Biochemist: How does a nanobody grip a surface where exposed hydrophobic side chains lie among amides, charges and backbone groups that need hydrogen-bond partners? Our target is a resolvase/invertase-type recombinase catalytic domain-containing protein from Eubacteriales.

Target sequence: MNKYNGTYMYEGLLFIKSMMSFNNVMKQAVEDQAYAFKVGIECNDVAVDDGVSTSVDREQMRNLIEKLETGKYAVLVVEDIYDITRNPEDLMAMMDRINNLVVTIFDLGTMSARYNNHAVEC

Starting nanobody: QVQLQESGGGLVQAGGSLRLSCTVSGRTSSTSVLGWFRQAAGKGREFVAAMSWSRSFTYHTDSVKGRFTISKDSAKNTMYLQMNSLKPEDTAVYYCAHTDVSDVSSSDDEPDNWGQGTQVTVSS

Predicted complex (target, then binder):
Amino acid sequence: MNKYNGTYMYEGLLFIKSMMSFNNVMKQAVEDQAYAFKVGIECNDVAVDDGVSTSVDREQMRNLIEKLETGKYAVLVVEDIYDITRNPEDLMAMMDRINNLVVTIFDLGTMSARYNNHAVEC
Amino acid sequence: QVQLQESGGGLVQAGGSLRLSCTVSGRTSSTSVLGWFRQAAGKGREFVAAMSWSRSFTYHTDSVKGRFTISKDSAKNTMYLQMNSLKPEDTAVYYCAHTDVSDVSSSDDEPDNWGQGTQVTVSS
Repeated sequence: MNKYNGTYMYEGLLFIKSMMSFNNVMKQAVEDQAYAFKVGIECNDVAVDDGVSTSVDREQMRNLIEKLETGKYAVLVVEDIYDITRNPEDLMAMMDRINNLVVTIFDLGTMSARYNNHAVEC
Repeated sequence: QVQLQESGGGLVQAGGSLRLSCTVSGRTSSTSVLGWFRQAAGKGREFVAAMSWSRSFTYHTDSVKGRFTISKDSAKNTMYLQMNSLKPEDTAVYYCAHTDVSDVSSSDDEPDNWGQGTQVTVSS
């Protein structure tokens, strides 16, 4: 957790998937950081995916996992959970992998934490 | 109006280090972003690293991952680029740049303000 104006904040890594220009990617990053801040997440680093590959094994995803493996971040912030991958089985596997790193996934599109619910036993 | 002044460039042997500085003056905002770009002779301008000015987040291009670090000293209004393990392919003119992303349209590709550039030359 990070201290900010006398309150503690969770350390977040912001993931942005965008094919847009530098200016527009940075605009998304600033806006998303502000939204995350409102819910107690301070994003001090950003991982950008240019959207060229759709594979869950893409270089940008490997780089993302590598950053999460450092243990620096408690939360991964995404604009949309499907930015990780649009394939349902691959998404569930990747979400499990991220959660096993003791990282919570927060979805700005729903303004809620996302995790795999193992059916209704969940 | 934001004004940018680079310093710290020079000639260095491969494997060496340099730290570039960019002194920032004029009016910045909570939506200001500053960054480093570089341009090798005969090549297009390449993004290197960026950070938000009022907040802490940073971003580095993959080609400099682990070797370059962007940072700031808010008391001195100065942004830095620490360059370690330099390679001859890092030879370029390095520019600091600024944009205020609150005014960016979807068609706007370029930062609003540029410094004059500083030459970094890495000998083999």

Structural biologist: Every structure and outcome here is computed, with effects inferred by comparing predicted interfaces rather than measured. Numbering is sequential along each chain, not an antibody scheme. Initially, the binder's framework F37 and F47 pack against target F22, CDR2 reaches the strand around target N44, and CDR3 lies along the target's S21 to V30 stretch. Each step is compared with the reference, the best design so far.

Biochemist: What does T31L/T99R do to the starting binder?

Structural biologist: It is expected to hurt. T31 in CDR1 only grazes target V30, and T99 in CDR3 grazes target N23. The larger side chains may not fit, but the variant has no reliable pose to show this.

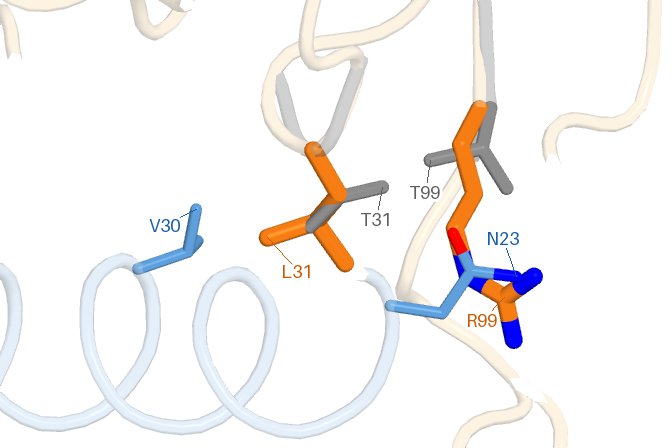
T31L/T99R is laid onto the earlier pose by target N23 and V30, with old side chains gray, new ones orange and target residues blue. Here and below, any dashes link polar atoms that lie close in one sampled model; only those that persist from model to model count as bonds in the text.

Biochemist: And S106F, in CDR3?

Structural biologist: No real change is expected, so the reference stays. S106 hardly reaches target N24, and the variant's placement is too uncertain to tell whether the ring finds a partner.

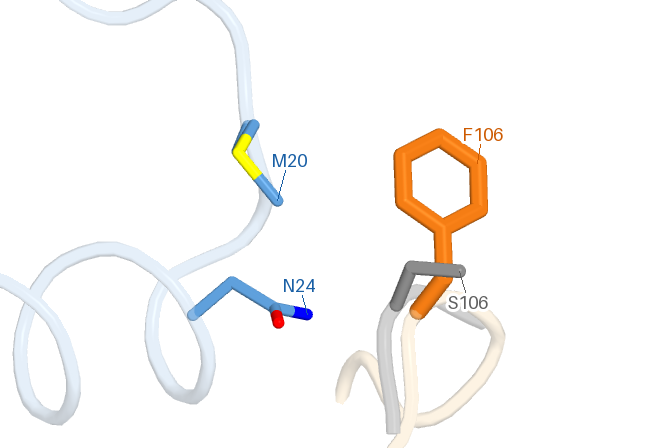
S106F is shown with target M20 and N24.

Biochemist: What about T99Q/D109M?

Structural biologist: That pair is expected to hurt. Binder D109 rests against target S21 and hydrogen-bonds to it, a polar role that methionine's side chain would fill poorly. Without a dependable pose, though, glutamine at 99 could equally be responsible.

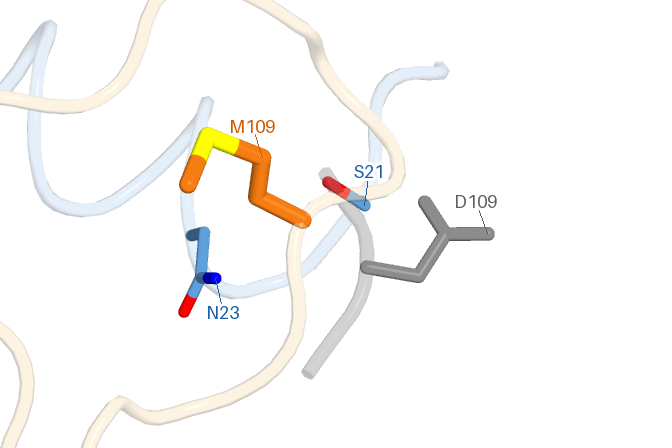
D109M is laid onto the earlier pose beside target S21 and N23.

Biochemist: How does S106T/P111S fare?

Structural biologist: The prediction is that it hurts. Binder 106 is peripheral, but P111 in CDR3 lies against target F22. Serine would give up proline's nonpolar ring and its restraint on the backbone, a plausible cost that the uncertain pose cannot confirm.

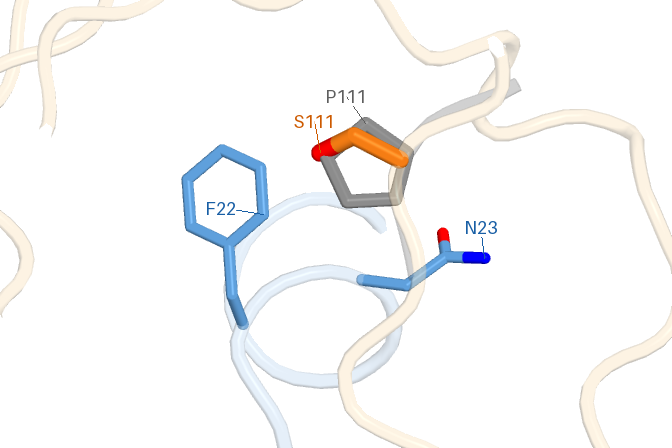
P111S is shown with target F22 and N23.

Biochemist: And T58I/P111G?

Structural biologist: This too is expected to hurt, with no trustworthy pose. T58 in CDR2 pairs its backbone with that of target N44, which isoleucine could in principle also do. Glycine at 111 leaves no side chain to meet target F22, although the replacements cannot be judged separately.

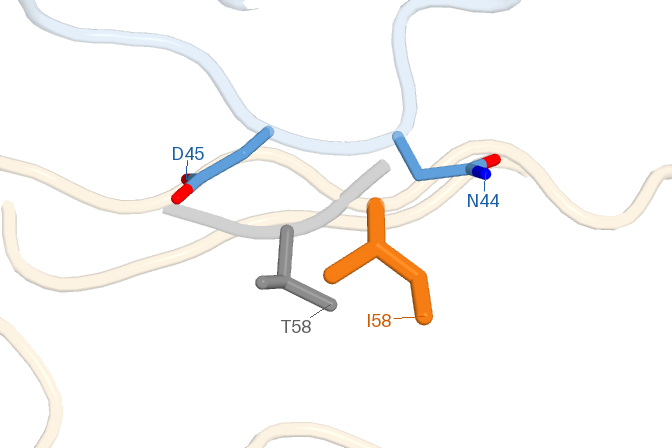
T58I is shown with target N44 and D45.

Biochemist: What comes of S52H/F57I, both in CDR2?

Structural biologist: Together they are expected to hurt. Binder S52 brushes target Q33, while F57 lies between the target's helix (M26, A29, V30, Q33) and N44 and V46. Both replacements reshape that junction, but the prediction cannot place the variant.

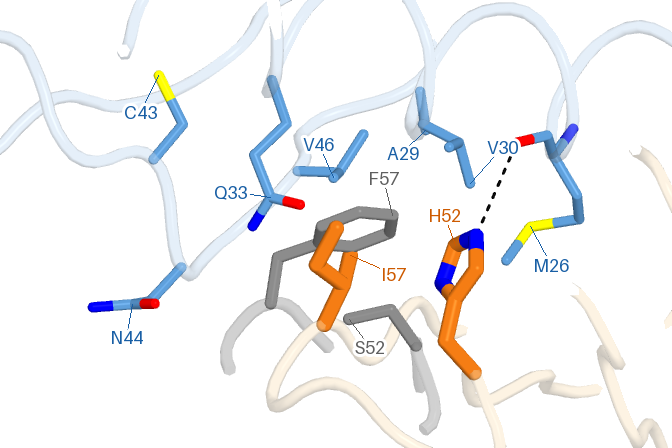
S52H/F57I is shown with target M26, A29, V30, Q33, N44 and V46.

Biochemist: What about V101F/P111Y?

Structural biologist: Expect it to hurt. In CDR3, V101 already nestles against target M26, K27 and V30, and P111 against target F22. Aromatic rings might crowd these contacts, though no clear pose emerges.

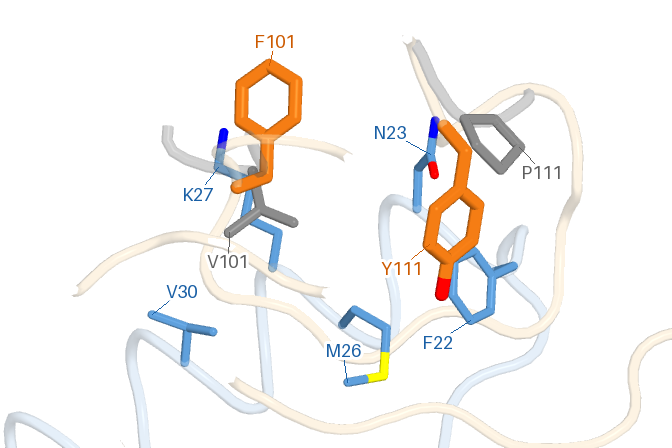
V101F/P111Y is laid onto the earlier pose near target F22, M26, K27 and V30.

Biochemist: And V104Y/P111N?

Structural biologist: They are also predicted to hurt. Binder V104 leans on target N23 and hydrogen-bonds through its backbone to K27. Tyrosine adds bulk there, while asparagine puts a polar group beside target F22. The pose is unresolved, so either could matter.

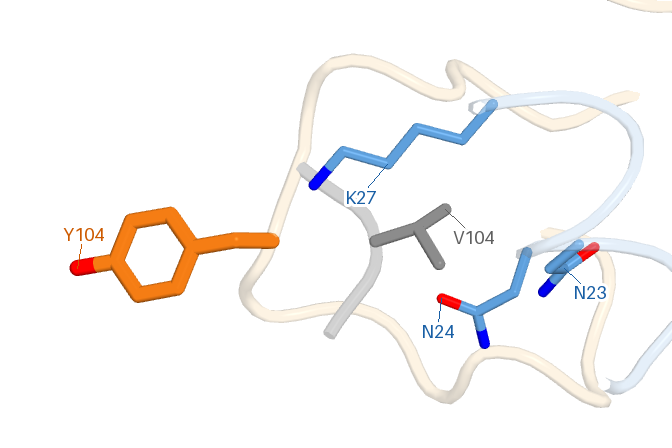
V104Y is laid onto the earlier pose near target N23, N24 and K27.

Biochemist: How does F57Y/T99S compare?

Structural biologist: It is expected to hurt. Tyrosine keeps the ring at binder 57 and adds a hydroxyl between helix and strand, while serine removes a methyl near target N23. With no credible pose, the cause stays open.

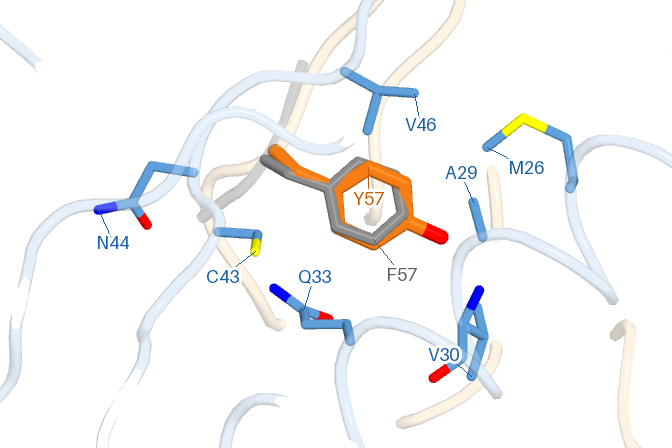
F57Y is shown with target M26, A29, V30, Q33, C43, N44 and V46.

Biochemist: What happens with D108Y/E110H?

Structural biologist: The pair should hurt, by prediction. These CDR3 residues use their backbones, D108 bonding to target S21 and E110 to N23. Swapping acids for rings might shift the loop, but the variant's contacts cannot be read reliably.

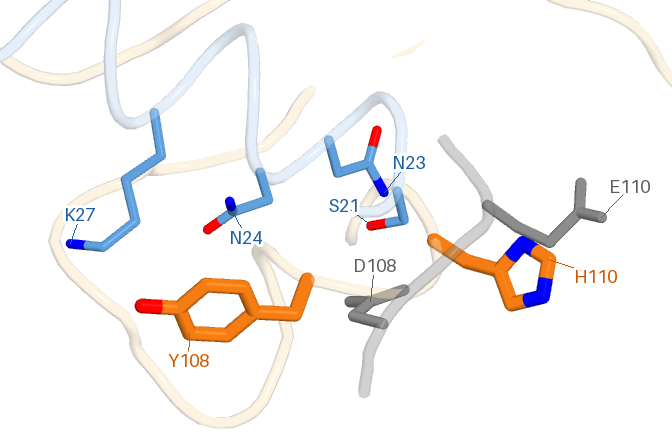
D108Y/E110H is shown with target S21, N23, N24 and K27.

Biochemist: And S56I/P111L?

Structural biologist: It is expected to hurt, again without a settled pose. S56 in CDR2 skims target E42 and N44, polar neighbours for an isoleucine. Leucine keeps binder 111 nonpolar but loses proline's rigidity. The starting design remains the reference.

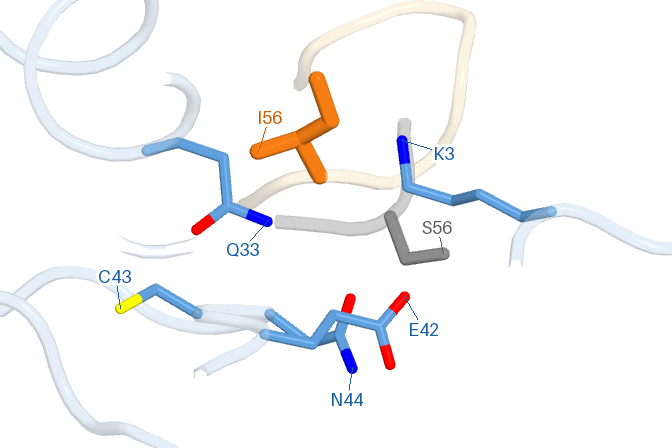
S56I is shown with target Q33, E42, C43 and N44.

Biochemist: What does F57T do?

Structural biologist: It is expected to help greatly, and becomes the reference. The ring's broad packing gives way to a hydrogen bond from binder T57 to the backbone of target C43. Nearby, binder R55 gains a hydrogen bond to target Y4, S56 to E42, and T58 to the N44 backbone, while framework K65 loses its bond to target N63. I infer that a smaller, polar residue lets CDR2 settle against the strand.

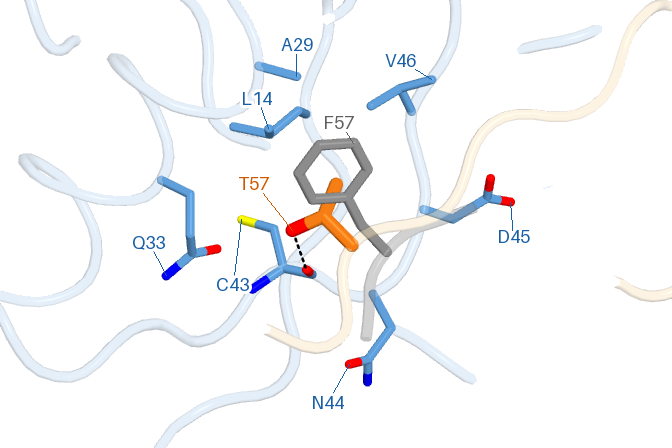
F57T is shown with target A29, Q33, C43, N44 and V46.

Biochemist: From there, what about R55Y/T58K?

Structural biologist: The pair is expected to help, and is carried forward. Binder R55 hydrogen-bonded to target Y4 and touched F37; tyrosine gives up that bond but lies against target Q33, A34 and F37, a helix surface suited to a ring. K58 loses threonine's extra bond to the target N44 backbone, yet its backbone pairs with both N44 and V46. Either replacement might supply the gain.

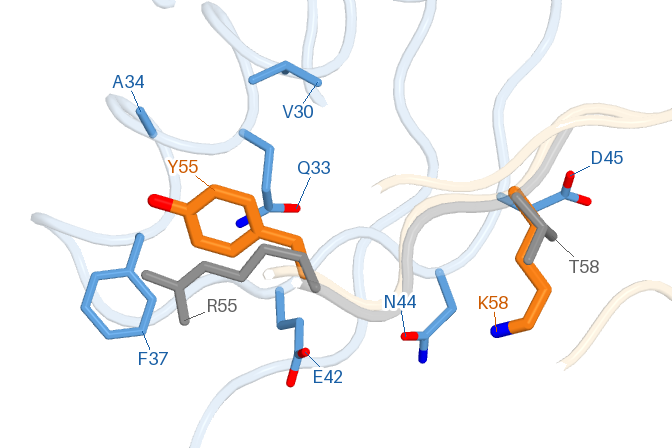
R55Y/T58K is shown with target Q33, A34, F37, E42, N44 and D45.

Biochemist: And D108N?

Structural biologist: It is expected to make little difference, and is not kept. In this reference, binder 108 hydrogen-bonds to target N23 through its backbone. Asparagine does the same, suggesting the charge is dispensable.

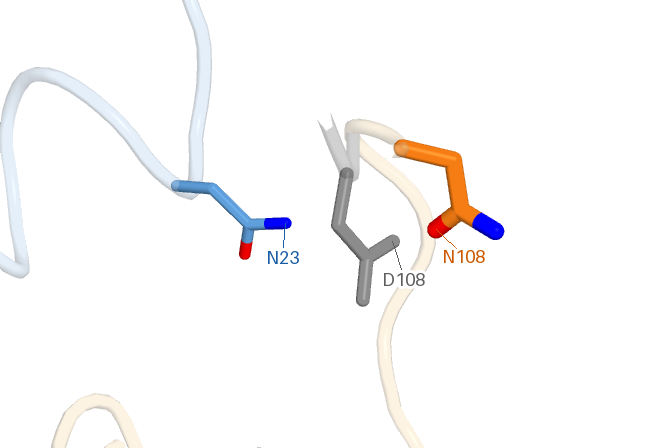
D108N is shown with target N23.

Biochemist: What about T57S?

Structural biologist: That is expected to hurt badly, so threonine stays. Serine retains the bond to the target C43 backbone, but binder Y59 loses its packing against target M26 and V46, and V104 against N23. The hydroxyl alone seems insufficient: threonine's methyl may fill space or steady the strand, keeping the binder seated.

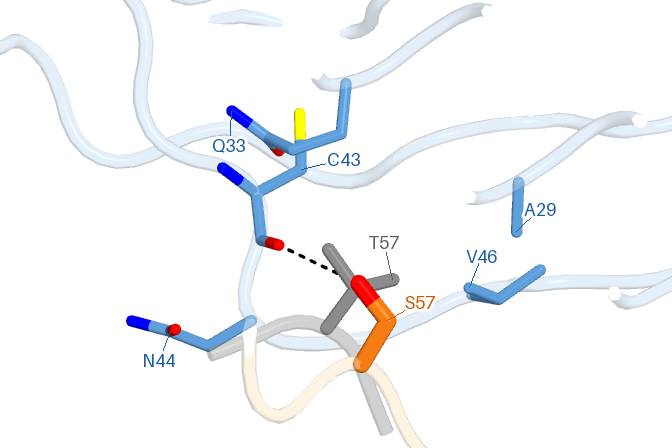
T57S is shown with target A29, Q33, C43, N44 and V46.

Biochemist: How does S52I/T99V fare?

Structural biologist: It is expected to help, giving a new reference. Binder S52 scarcely met target M26 and V30, whereas isoleucine packs against A29 and V30, a good nonpolar match. T99 had come to rest on target F22, but valine only grazes F22 and N23. Binder Y55 gains packing against target E42, and S56 gains hydrogen bonds to E42 and N44. Meanwhile, binder V33 loses its packing on target F22, and Y59 on V25 and M26. The contacts point toward I52, but neither replacement appears alone.

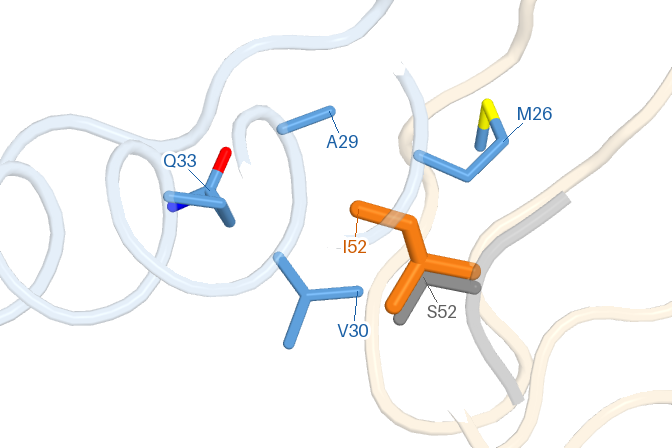
S52I is shown with target M26, A29, V30 and Q33.

Biochemist: And S105D, in CDR3?

Structural biologist: The expected effect is neutral, and the reference stands. Serine and aspartate both sit at the fringe of target N24. Binder V104 gains packing against target K27, without evident benefit.

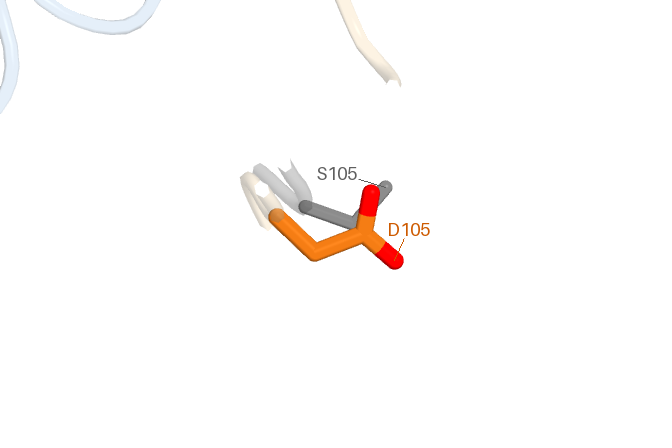
S105D is shown with no target residue close enough to draw.

Biochemist: What does D108R do?

Structural biologist: It is expected neither to help nor to hurt, and is not kept. The backbone bond to target N23 survives the charge reversal. Binder Y55 loses its packing against target E42, and V104 its backbone bond to K27, with little apparent cost.

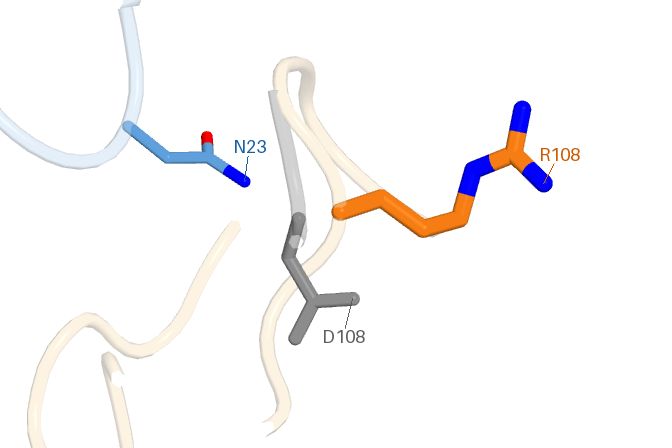
D108R is shown with target N23.

Biochemist: Which design comes out best overall?

Structural biologist: The one carrying S52I/R55Y/F57T/T58K/T99V. It is predicted to be far better than the start, with a confidently modelled interface.

Final nanobody: QVQLQESGGGLVQAGGSLRLSCTVSGRTSSTSVLGWFRQAAGKGREFVAAMIWSYSTKYHTDSVKGRFTISKDSAKNTMYLQMNSLKPEDTAVYYCAHVDVSDVSSSDDEPDNWGQGTQVTVSS

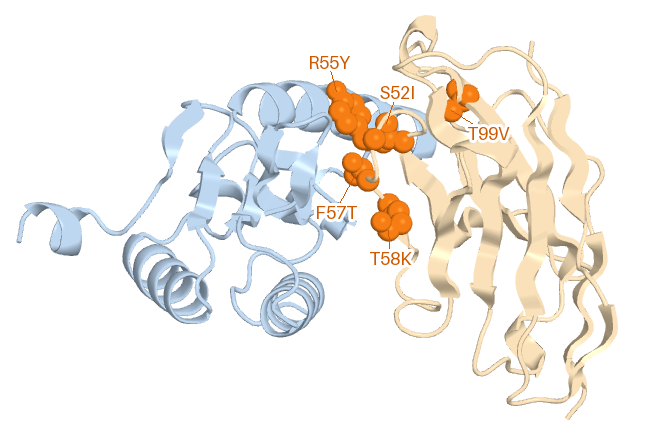
The final complex shows the target in pale blue and the binder in pale orange, with side chains changed from the start as orange spheres.

Biochemist: So what does this target want from a binder?

Structural biologist: The predictions favor a CDR2 fitted closely to the target's E42 to V46 stretch. The clearest preference is threonine at binder 57, small, branched and able to hydrogen-bond to the C43 backbone; both phenylalanine and serine fare far worse. Beside it, binder S56 offers a hydroxyl to target E42 and N44, and K58 contributes backbone pairing.

They also favor nonpolar cover for the helix: binder I52 on target A29 and V30, Y55 on target F37, and V101 on target M26 and V30, with binder F37, F47, A50 and P111 around target F22. Support for I52, Y55, K58 and V99 comes only from paired replacements.

Changing the charge at binder 105 or 108 offers no predicted gain. Avoid enlarging V101 or V104, or replacing P111, with the caveat that these changes fared worse only alongside another replacement.